The target is the partial transposase in ISC1229 from Saccharolobus solfataricus, possibly a single domain of it.

Target sequence: MLWKEKDIRGKKTDFYDAEKLENMVNNAREYVNNPLKELVSLYLFMKDVQTKQENRLRRALFLVSDEEKLSEERLEKFSKGDFSDVKLYQLEYTGTVLREIQVLARTLLQTRDVVRFEQN

Starting antibody Fv, numbered sequentially along each chain: VH: EVKLDETGGGLVQPGRPMKLSCVASGFTFSDFAMNWVRQSPEKGLEWVAQIKDKSKNYETYYSDSVKGRFTISRDDSKSSVYLQMNNLRAEDMGIYYCTSGDYPAYYWGQGTLVTVSA VL: DVVMTQTPLSLPVSLGDQASISCRSSQSVLYKYGISLLHWYLQKPGQSPKLLIYKVSLRASGVPDRFSGSGSGTDFTLKISRVEAEDLGVYFCSQSAYDPYTFGGGTKLEIK

Here is the predicted structure of the unmutated complex.
Amino acid sequence: MLWKEKDIRGKKTDFYDAEKLENMVNNAREYVNNPLKELVSLYLFMKDVQTKQENRLRRALFLVSDEEKLSEERLEKFSKGDFSDVKLYQLEYTGTVLREIQVLARTLLQTRDVVRFEQN
Amino acid sequence: EVKLDETGGGLVQPGRPMKLSCVASGFTFSDFAMNWVRQSPEKGLEWVAQIKDKSKNYETYYSDSVKGRFTISRDDSKSSVYLQMNNLRAEDMGIYYCTSGDYPAYYWGQGTLVTVSA
Amino acid sequence: DVVMTQTPLSLPVSLGDQASISCRSSQSVLYKYGISLLHWYLQKPGQSPKLLIYKVSLRASGVPDRFSGSGSGTDFTLKISRVEAEDLGVYFCSQSAYDPYTFGGGTKLEIK
């Protein structure tokens, strides 16, 4: 109930459905005896963090450029402070926002390998 | 320094055509959507037309009041945007501004006056 | 079309006063990522409009921090904490969430 398909419209709230919250409690009790449940719990947590950070980056990018598309190539460039493929507006806040985007891009790349590993 | 210079305004009789031009400098023109916005005492500020950049296939958009009569175009090699206005009416009278940006209009020219007199 | 209604139409002030200008849209101008596409322009006497505040609360380059924007949904406010002579002119709000982009009728900030 807290996690629903209709929330994929790009809106993100602090939500988990009640069933998911109860499952998290039950899984904590079983955690010691089931390494696979530990890995699944870590994957779900890291996926949620990744989604929130992606949305934060898209918001920041849209604020200074009116662009919102991300790709692996863009994340790699942004992480190095390279914004050459983005049509940036030269506004008072652009430099500050670009620093935030660079930090977010580095974080996303660091979590990318964890998420991709668990997906396999 | 960003600069947008509109030209081509003047006095025109109703039903006649007029073409406005805007030359840009101080930014990478080819990267920006371009707009025409007009200002009149009766209606205030009105958005007229927009043309997107190359990455969005130069798509064009028009207000309903000018659709079918006005044509926006651009020439990236000259850093210029144009407004061809056909069948001008009294309600088209006003100061026409060239603006740059998609959300919002970040840069504005000084405007060129269009007077429609019977 | 989204109708943008500004109040007041005229706002006489003394220099150093706080000023507050309201803009109401006929429907929500909320766009992607929780961002409302609501902007403010200042047209000083004899000049073209110039961007002042964009996306509700972000100041354009060179705009002093005595200007602040706020609001959500359909109700938005521009505040000037201490009015200076260079702030005089007509303030327009605008939305770019819906085609056509529309402007408010303006609020003239003038000396008492």
């Amino acid at each position: 109930m807290l996690w629903k398909e209709k929330d994929i419209r790009g809106k993100k709230t602090d939500f988990y459905d009640a069933e998911k919250l109860e499952n998290m409690v039950n899984n904590a009790r079983e955690y010691v005896n089931n390494p696979l449940k530990e890995l699944v719990s870590l994957y779900l947590f890291m996926k949620d963090v990744q989604t929130k950070q992606e949305n934060r980056l898209r918001r920041a990018l849209f604020l200074v450029s009116d662009e919102e598309k991300l790709s692996e190539e863009r994340l790699e460039k942004f992480s190095k402070g390279d914004f050459s493929d983005v049509k940036l507006y030269q506004l008072e806040y652009t430099g500050t926002v670009l620093r935030e985007i660079q930090v977010l891009a580095r974080t996303l790349l660091q979590t990318r390998d964890v998420v991709r590993f668990e997906q396999n | 320094e960003v600069k947008l210079d509109e030209t081509g305004g003047g006095l025109v009789q109703p039903g006649r055509p007029m073409k406005l031009s805007c030359v840009a400098s101080g930014f990478t023109f080819s990267d920006f959507a371009m707009n025409w916005v007009r200002q009149s005492p009766e209606k205030g500020l009105e958005w007229v037309a927009q043309i997107k950049d190359k990455s969005k296939n130069y798509e064009t958009y028009y207000s309903d009041s000018v659709k079918g009569r006005f044509t926006i175009s651009r020439d990236d090699s000259k850093s210029s945007v144009y407004l061809q206005m056909n069948n001008l009416r009294a309600e088209d009278m006003g100061i026409y501004y060239c603006t740059s940006g998609d959300y919002p209009a970040y840069y504005w020219g000084q405007g060129t006056l269009v007077t429609v007199s019977a | 079309d989204v109708v943008m209604t500004q109040t007041p139409l005229s706002l006489p002030v003394s220099l150093g006063d706080q000023a507050s200008i309201s803009c109401r849209s006929s429907q929500s101008v909320l766009y992607k990522y929780g961002i409302s596409l609501l902007h403010w322009y200042l047209q000083k006497p004899g000049q073209s409009p110039k961007l002042l505040i964009y996306k509700v609360s972000l100041r354009a380059s060179g705009v002093p921090d005595r200007f602040s924007g706020s609001g959500s949904g359909t109700d938005f406010t521009l505040k000037i904490s201490r009015v200076e002579a260079e702030d005089l002119g007509v303030y327009f709000c605008s939305q770019s969430a819906y085609d056509p982009y529309t402007f408010g009728g303006g609020t003239k900030l003038e000396i008492k």

Nothing here is measured in a lab: the structures and the effect of each substitution are computed predictions.

## Trial 1: VH 32 and 101, VL 61

Leucine in place of VH Phe32, lysine in place of VH Gly101 and lysine in place of VL Ser61 are together predicted to benefit binding. Leu32 gives up packing on target Tyr89, but Lys101 takes over that ring and hydrogen bonds to the target's Leu88 backbone. Lys61 stays against target Leu91 and adds packing and a main-chain hydrogen bond at Gln90. The pose shifts, bringing VL Tyr54 to target Asp66 and Tyr89. A better grip on this target loop may explain the gain, and all three substitutions enter the parent sequence.

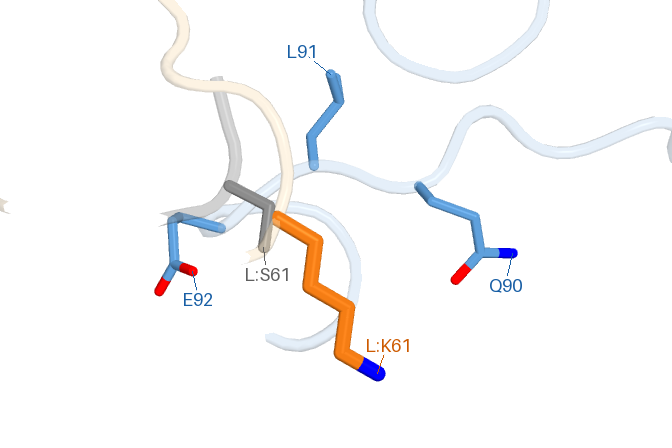
Lysine (orange) in place of VL Ser61 (gray), with target Gln90, Leu91 and Glu92 in blue. Throughout, dashed lines are the polar contacts of just the one model drawn; the discussion ignores those that don't recur across predictions.

## Trial 2: VL 35, 58 and 60

Leucine in place of VL Ile35, lysine in place of VL Leu58 and arginine in place of VL Ala60 make the modelled binder far less sticky. In the parent, Ile35 and Leu58 between them cover target Phe62, Leu63, Leu91 and Tyr93, while Ala60 only grazes the target. New charge beside this hydrophobic patch could be costly, but no reliable pose emerges to show it.

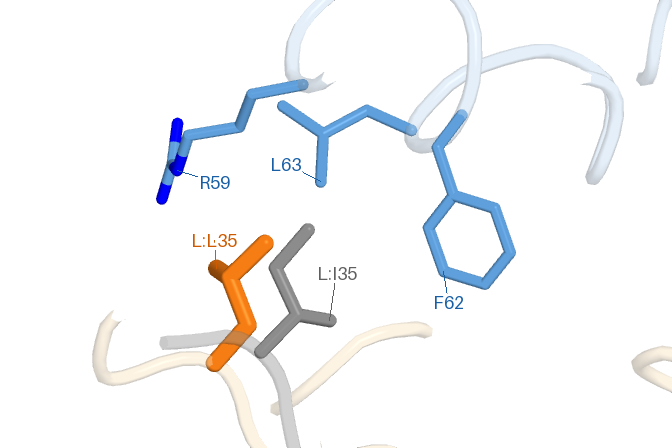
Leucine in place of VL Ile35, laid onto the parent pose beside target Arg59, Phe62 and Leu63.

## Trial 3: VL 55

The binder with arginine in place of VL Lys55 falls far short of the parent sequence in predicted binding. Arginine keeps the salt bridge to target Asp66 and both the packing and hydrogen bond at Phe62, but leaves Leu63. Its broad guanidinium may fit less well, though so small a change in contacts hardly explains the drop.

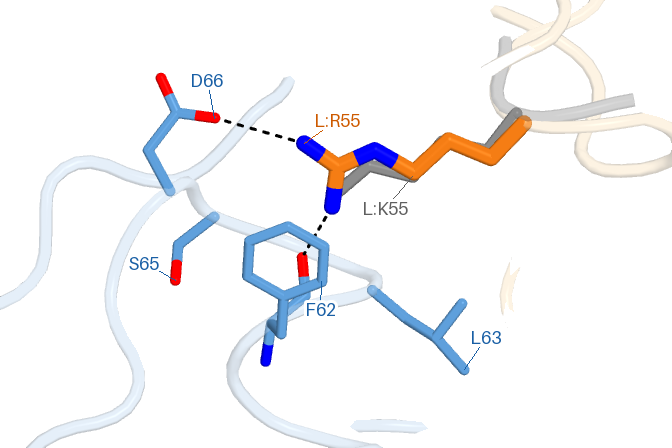
Arginine in place of VL Lys55, with target Phe62, Leu63 and Asp66.

## Trial 4: VH 107

Carrying threonine in place of VH Tyr107, the binder is expected to bind like the parent sequence, which is retained. The tyrosine only brushes target Gln90, and threonine makes no lasting contact, so the position looks peripheral. VH Lys101 also lets go of target Leu88 and Tyr89, at no evident cost.

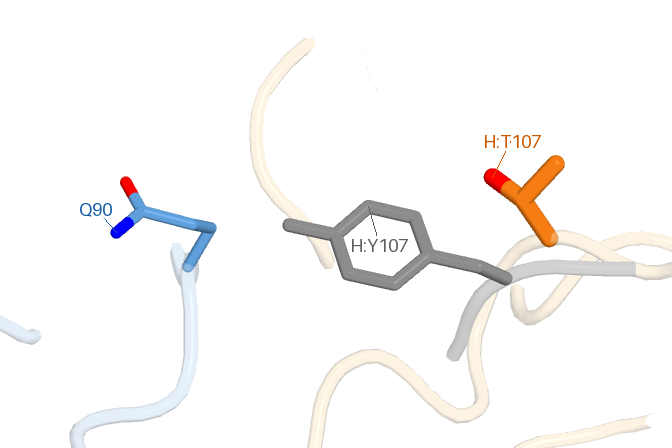
Threonine in place of VH Tyr107, with target Gln90.

## Trial 5: VL 35, 54, 59 and 60

In VL, glutamate in place of Ile35, phenylalanine in place of Tyr54, leucine in place of Arg59 and histidine in place of Ala60 are very harmful to predicted binding. Phenylalanine lacks the hydroxyl that bonds to target Asp66, and VL Arg59 lies against target Glu92 in the parent. A carboxylate facing target Phe62 and Leu63 is a plausible culprit, but the complex is too uncertain to assign blame.

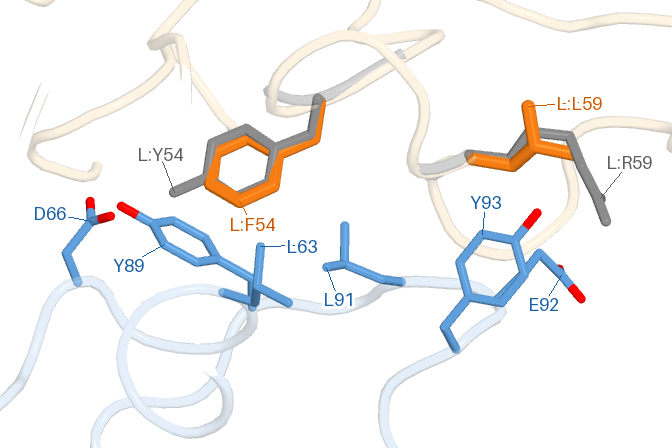
Phenylalanine in place of VL Tyr54 and leucine in place of VL Arg59, laid onto the parent pose near target Asp66, Tyr89 and Glu92.

## Trial 6: VL 58

Threonine in place of VL Leu58 renders the binder less sticky in the prediction. Leucine spans target Leu63, Leu91 and Tyr93, whereas threonine reaches only Leu91. The shorter, more polar side chain probably leaves too much of this patch uncovered.

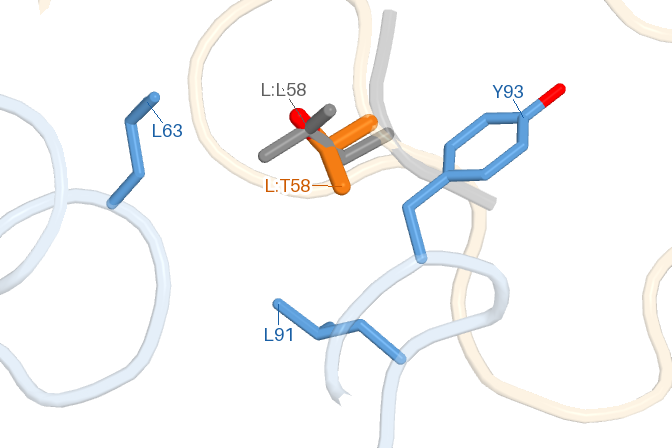
Threonine in place of VL Leu58, with target Leu63, Leu91 and Tyr93.

## Trial 7: VH 101, VL 54 and 60

With phenylalanine in place of VH Lys101, lysine in place of VL Tyr54 and tyrosine in place of VL Ala60, the binder greatly underperforms the parent sequence in computed binding. Phenylalanine's side chain cannot hydrogen bond to the target's Leu88 backbone, and Lys54 puts a charge where a ring meets target Tyr89 and Leu91. Without a trustworthy pose, these explanations remain guesses.

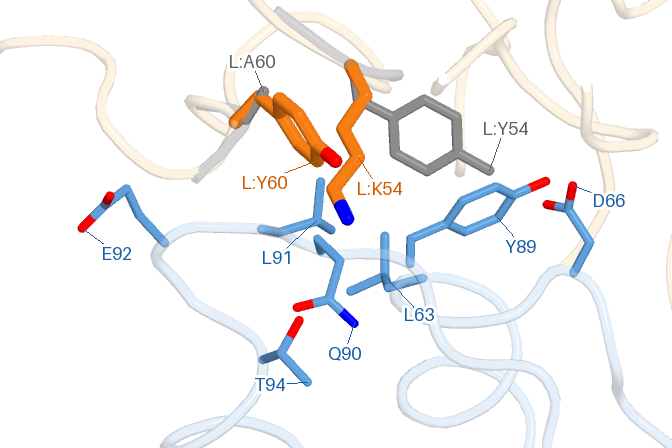
Lysine in place of VL Tyr54 and tyrosine in place of VL Ala60, laid onto the parent pose near target Asp66, Tyr89 and Leu91.

## Trial 8: VL 35

Carrying methionine in place of VL Ile35, the binder is predicted to bind worse than the parent sequence. Methionine still touches target Arg59, Phe62 and Leu63, but VL Lys55 loses target Leu63, VL Leu58 loses target Tyr93, and VL Tyr31 loses a hydrogen bond to target Glu68. Compact, branched isoleucine may seat its neighbours better than a flexible chain does.

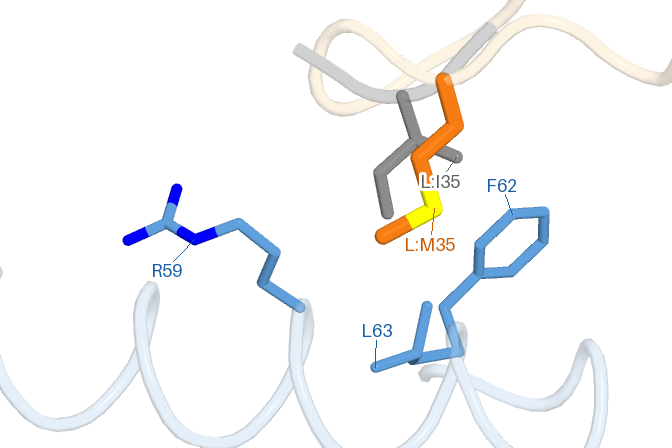
Methionine in place of VL Ile35, with target Arg59, Phe62 and Leu63.

## Trial 9: VL 33, 54, 57 and 58

In VL, phenylalanine in place of Tyr33, glycine in place of Tyr54, and tyrosine in place of both Ser57 and Leu58 benefit predicted binding. Phe33 loses the hydrogen bond to target Glu68 but stays against Arg58, Arg59, Phe62 and Glu68, suggesting that the ring is what counts. Tyr58 covers target Leu63 and Tyr93 while releasing Leu91. Gly54 gives up the tyrosine's contacts, and Tyr57, like the serine, only skims target Tyr93. VH Asp31 regains target Lys87. These contacts do not clearly explain the gain, and all four substitutions join the parent sequence.

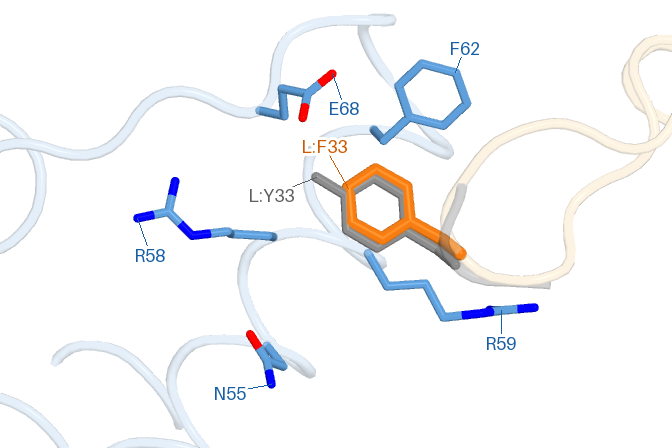
Phenylalanine in place of VL Tyr33, with target Arg58, Arg59, Phe62 and Glu68.

## Trial 10: VH 106

Threonine in place of VH Tyr106 leaves the modelled binder about as sticky as before. Tyrosine lies against target Tyr89 and Gln90 and hydrogen bonds to the latter's backbone, while threonine scarcely reaches Tyr89. Those contacts appear dispensable, although the parent sequence keeps its tyrosine.

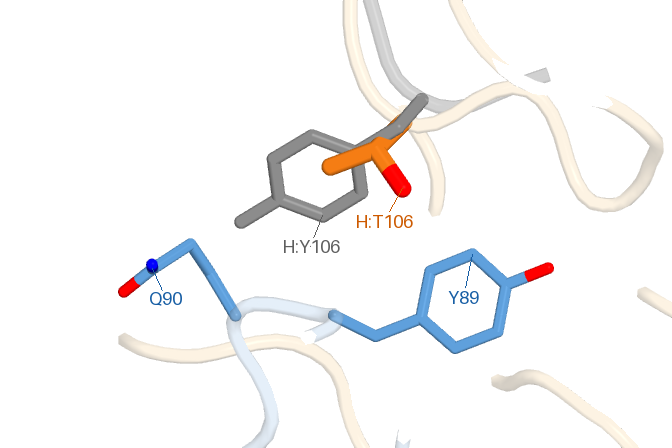
Threonine in place of VH Tyr106, with target Tyr89 and Gln90.

## Trial 11: VH 103

The binder with histidine in place of VH Tyr103 outperforms the parent sequence in predicted binding. Histidine keeps the main-chain hydrogen bond to target Tyr89, adds one to Asp66, and settles against Phe62 and Asp66. VH Lys101 now bonds to the target's Ser65 backbone, the VH Pro104 backbone bonds to target Tyr89, and VH Leu32 meets target Lys87. The smaller ring may let CDR-H3 sit closer, and it is carried forward.

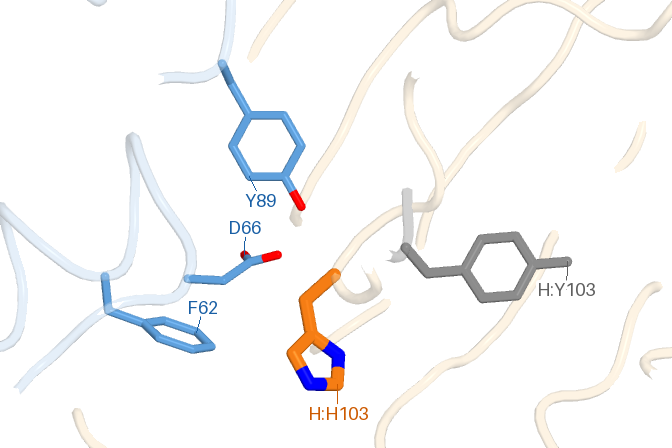
Histidine in place of VH Tyr103, with target Phe62, Asp66 and Tyr89.

## Trial 12: VH 101 and 103, VL 61

Carrying glycine in place of VH Lys101, tyrosine in place of VH His103 and serine in place of VL Lys61, all starting residues, the binder is expected to bind worse than the parent sequence. Glycine loses the hydrogen bonds to the target backbone at Ser65 and Lys87. Tyr103 keeps its packing but not its bonds to target Asp66 and Tyr89, and Ser61 holds target Gln90 but not Leu91. The result agrees with trial 11, without separating the lysines' contributions.

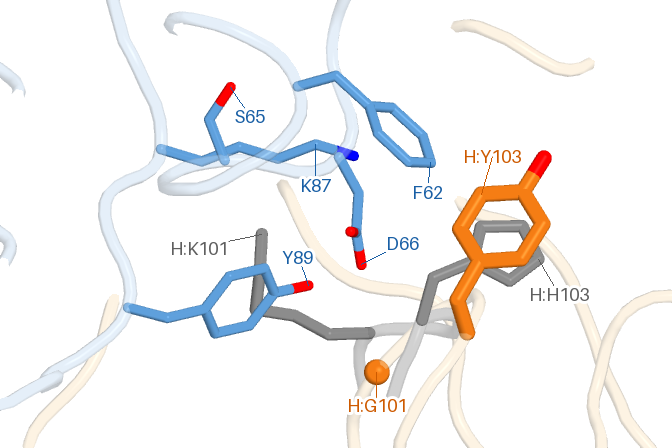
Tyrosine in place of VH His103 and glycine in place of VH Lys101, with target Ser65, Asp66, Lys87 and Tyr89.

## Trial 13: VH 101, VL 32, 33 and 58

Tyrosine in place of VH Lys101, phenylalanine in place of VL Lys32, tyrosine in place of VL Phe33 and threonine in place of VL Tyr58 make the binder far less sticky in the prediction. The pose shifts, and salt bridges vanish from VL 32 to target Glu68 and from VL Lys55 to target Asp66. Thr58 again reaches only target Leu91, while Tyr101 bonds to the target backbone at Leu88 instead of Ser65 and Lys87. New hydrogen bonds from VL Tyr31 and Tyr33 to target Glu68 apparently cannot compensate.

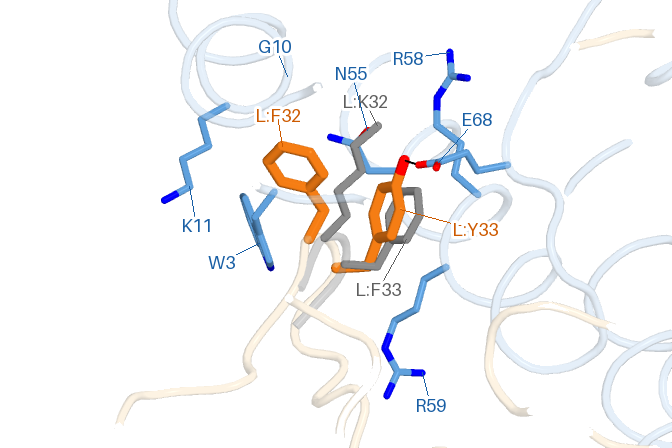
Tyrosine in place of VL Phe33 and phenylalanine in place of VL Lys32, with the parent laid onto the new pose near target Arg58, Arg59 and Glu68.

## Trial 14: VL 31

With threonine in place of VL Tyr31, the binder falls far behind the parent sequence in computed binding. Threonine still touches target Phe62, but VH His103 comes off that ring and VH Lys101 loses its hydrogen bonds to the target backbone. VL Lys55 gains backbone bonds and VH Asp53 pairs with target Lys87, to little avail. The large tyrosine may help hold CDR-H3 in position.

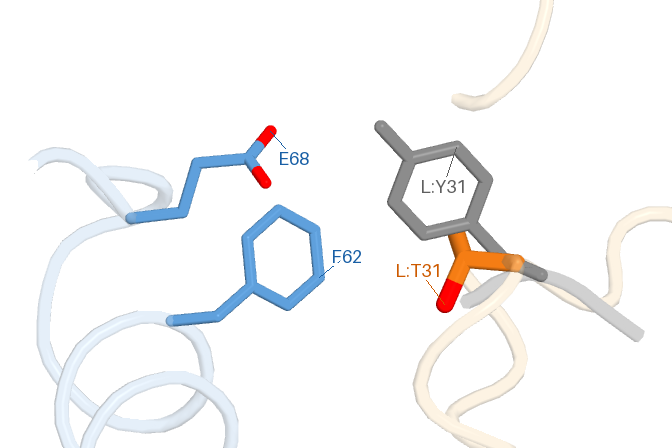
Threonine in place of VL Tyr31, with target Phe62 and Glu68.

## What this target wants

The best design comes from trial 11, has a confidently modelled interface, and is predicted to bind far better than the start. It carries VH Leu32, Lys101 and His103, and VL Phe33, Gly54, Tyr57, Tyr58 and Lys61.

Final sequence: VH: EVKLDETGGGLVQPGRPMKLSCVASGFTFSDLAMNWVRQSPEKGLEWVAQIKDKSKNYETYYSDSVKGRFTISRDDSKSSVYLQMNNLRAEDMGIYYCTSKDHPAYYWGQGTLVTVSA VL: DVVMTQTPLSLPVSLGDQASISCRSSQSVLYKFGISLLHWYLQKPGQSPKLLIGKVYYRAKGVPDRFSGSGSGTDFTLKISRVEAEDLGVYFCSQSAYDPYTFGGGTKLEIK

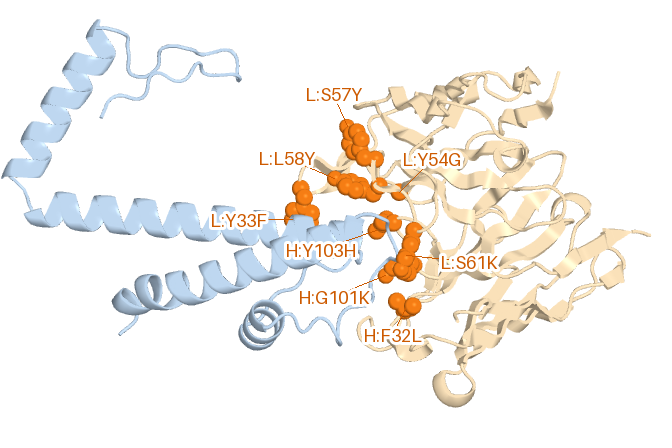
The final complex, with the target pale blue, the binder pale orange and the substituted side chains as orange spheres.

The predictions favor hydrophobic cover over target Arg59, Phe62, Leu63 and Tyr93: tyrosine at VL 31, an aromatic ring at VL 33, isoleucine at VL 35, and leucine or tyrosine at VL 58. Alongside, they favor lysines at VL 55 and, less certainly, VL 32, paired with target Asp66 and Glu68 respectively. Histidine suits VH 103, against target Phe62 and Asp66. Lysines at VH 101 and VL 61 engage the backbone of the target's loops, though neither is tested alone.

The substitutions to avoid, on these predictions, are threonine at VL 31 or 58, methionine at VL 35, arginine at VL 55 and, tentatively, new charge on the hydrophobic patch. VH 106 and 107 are more forgiving, each accepting threonine with little predicted change.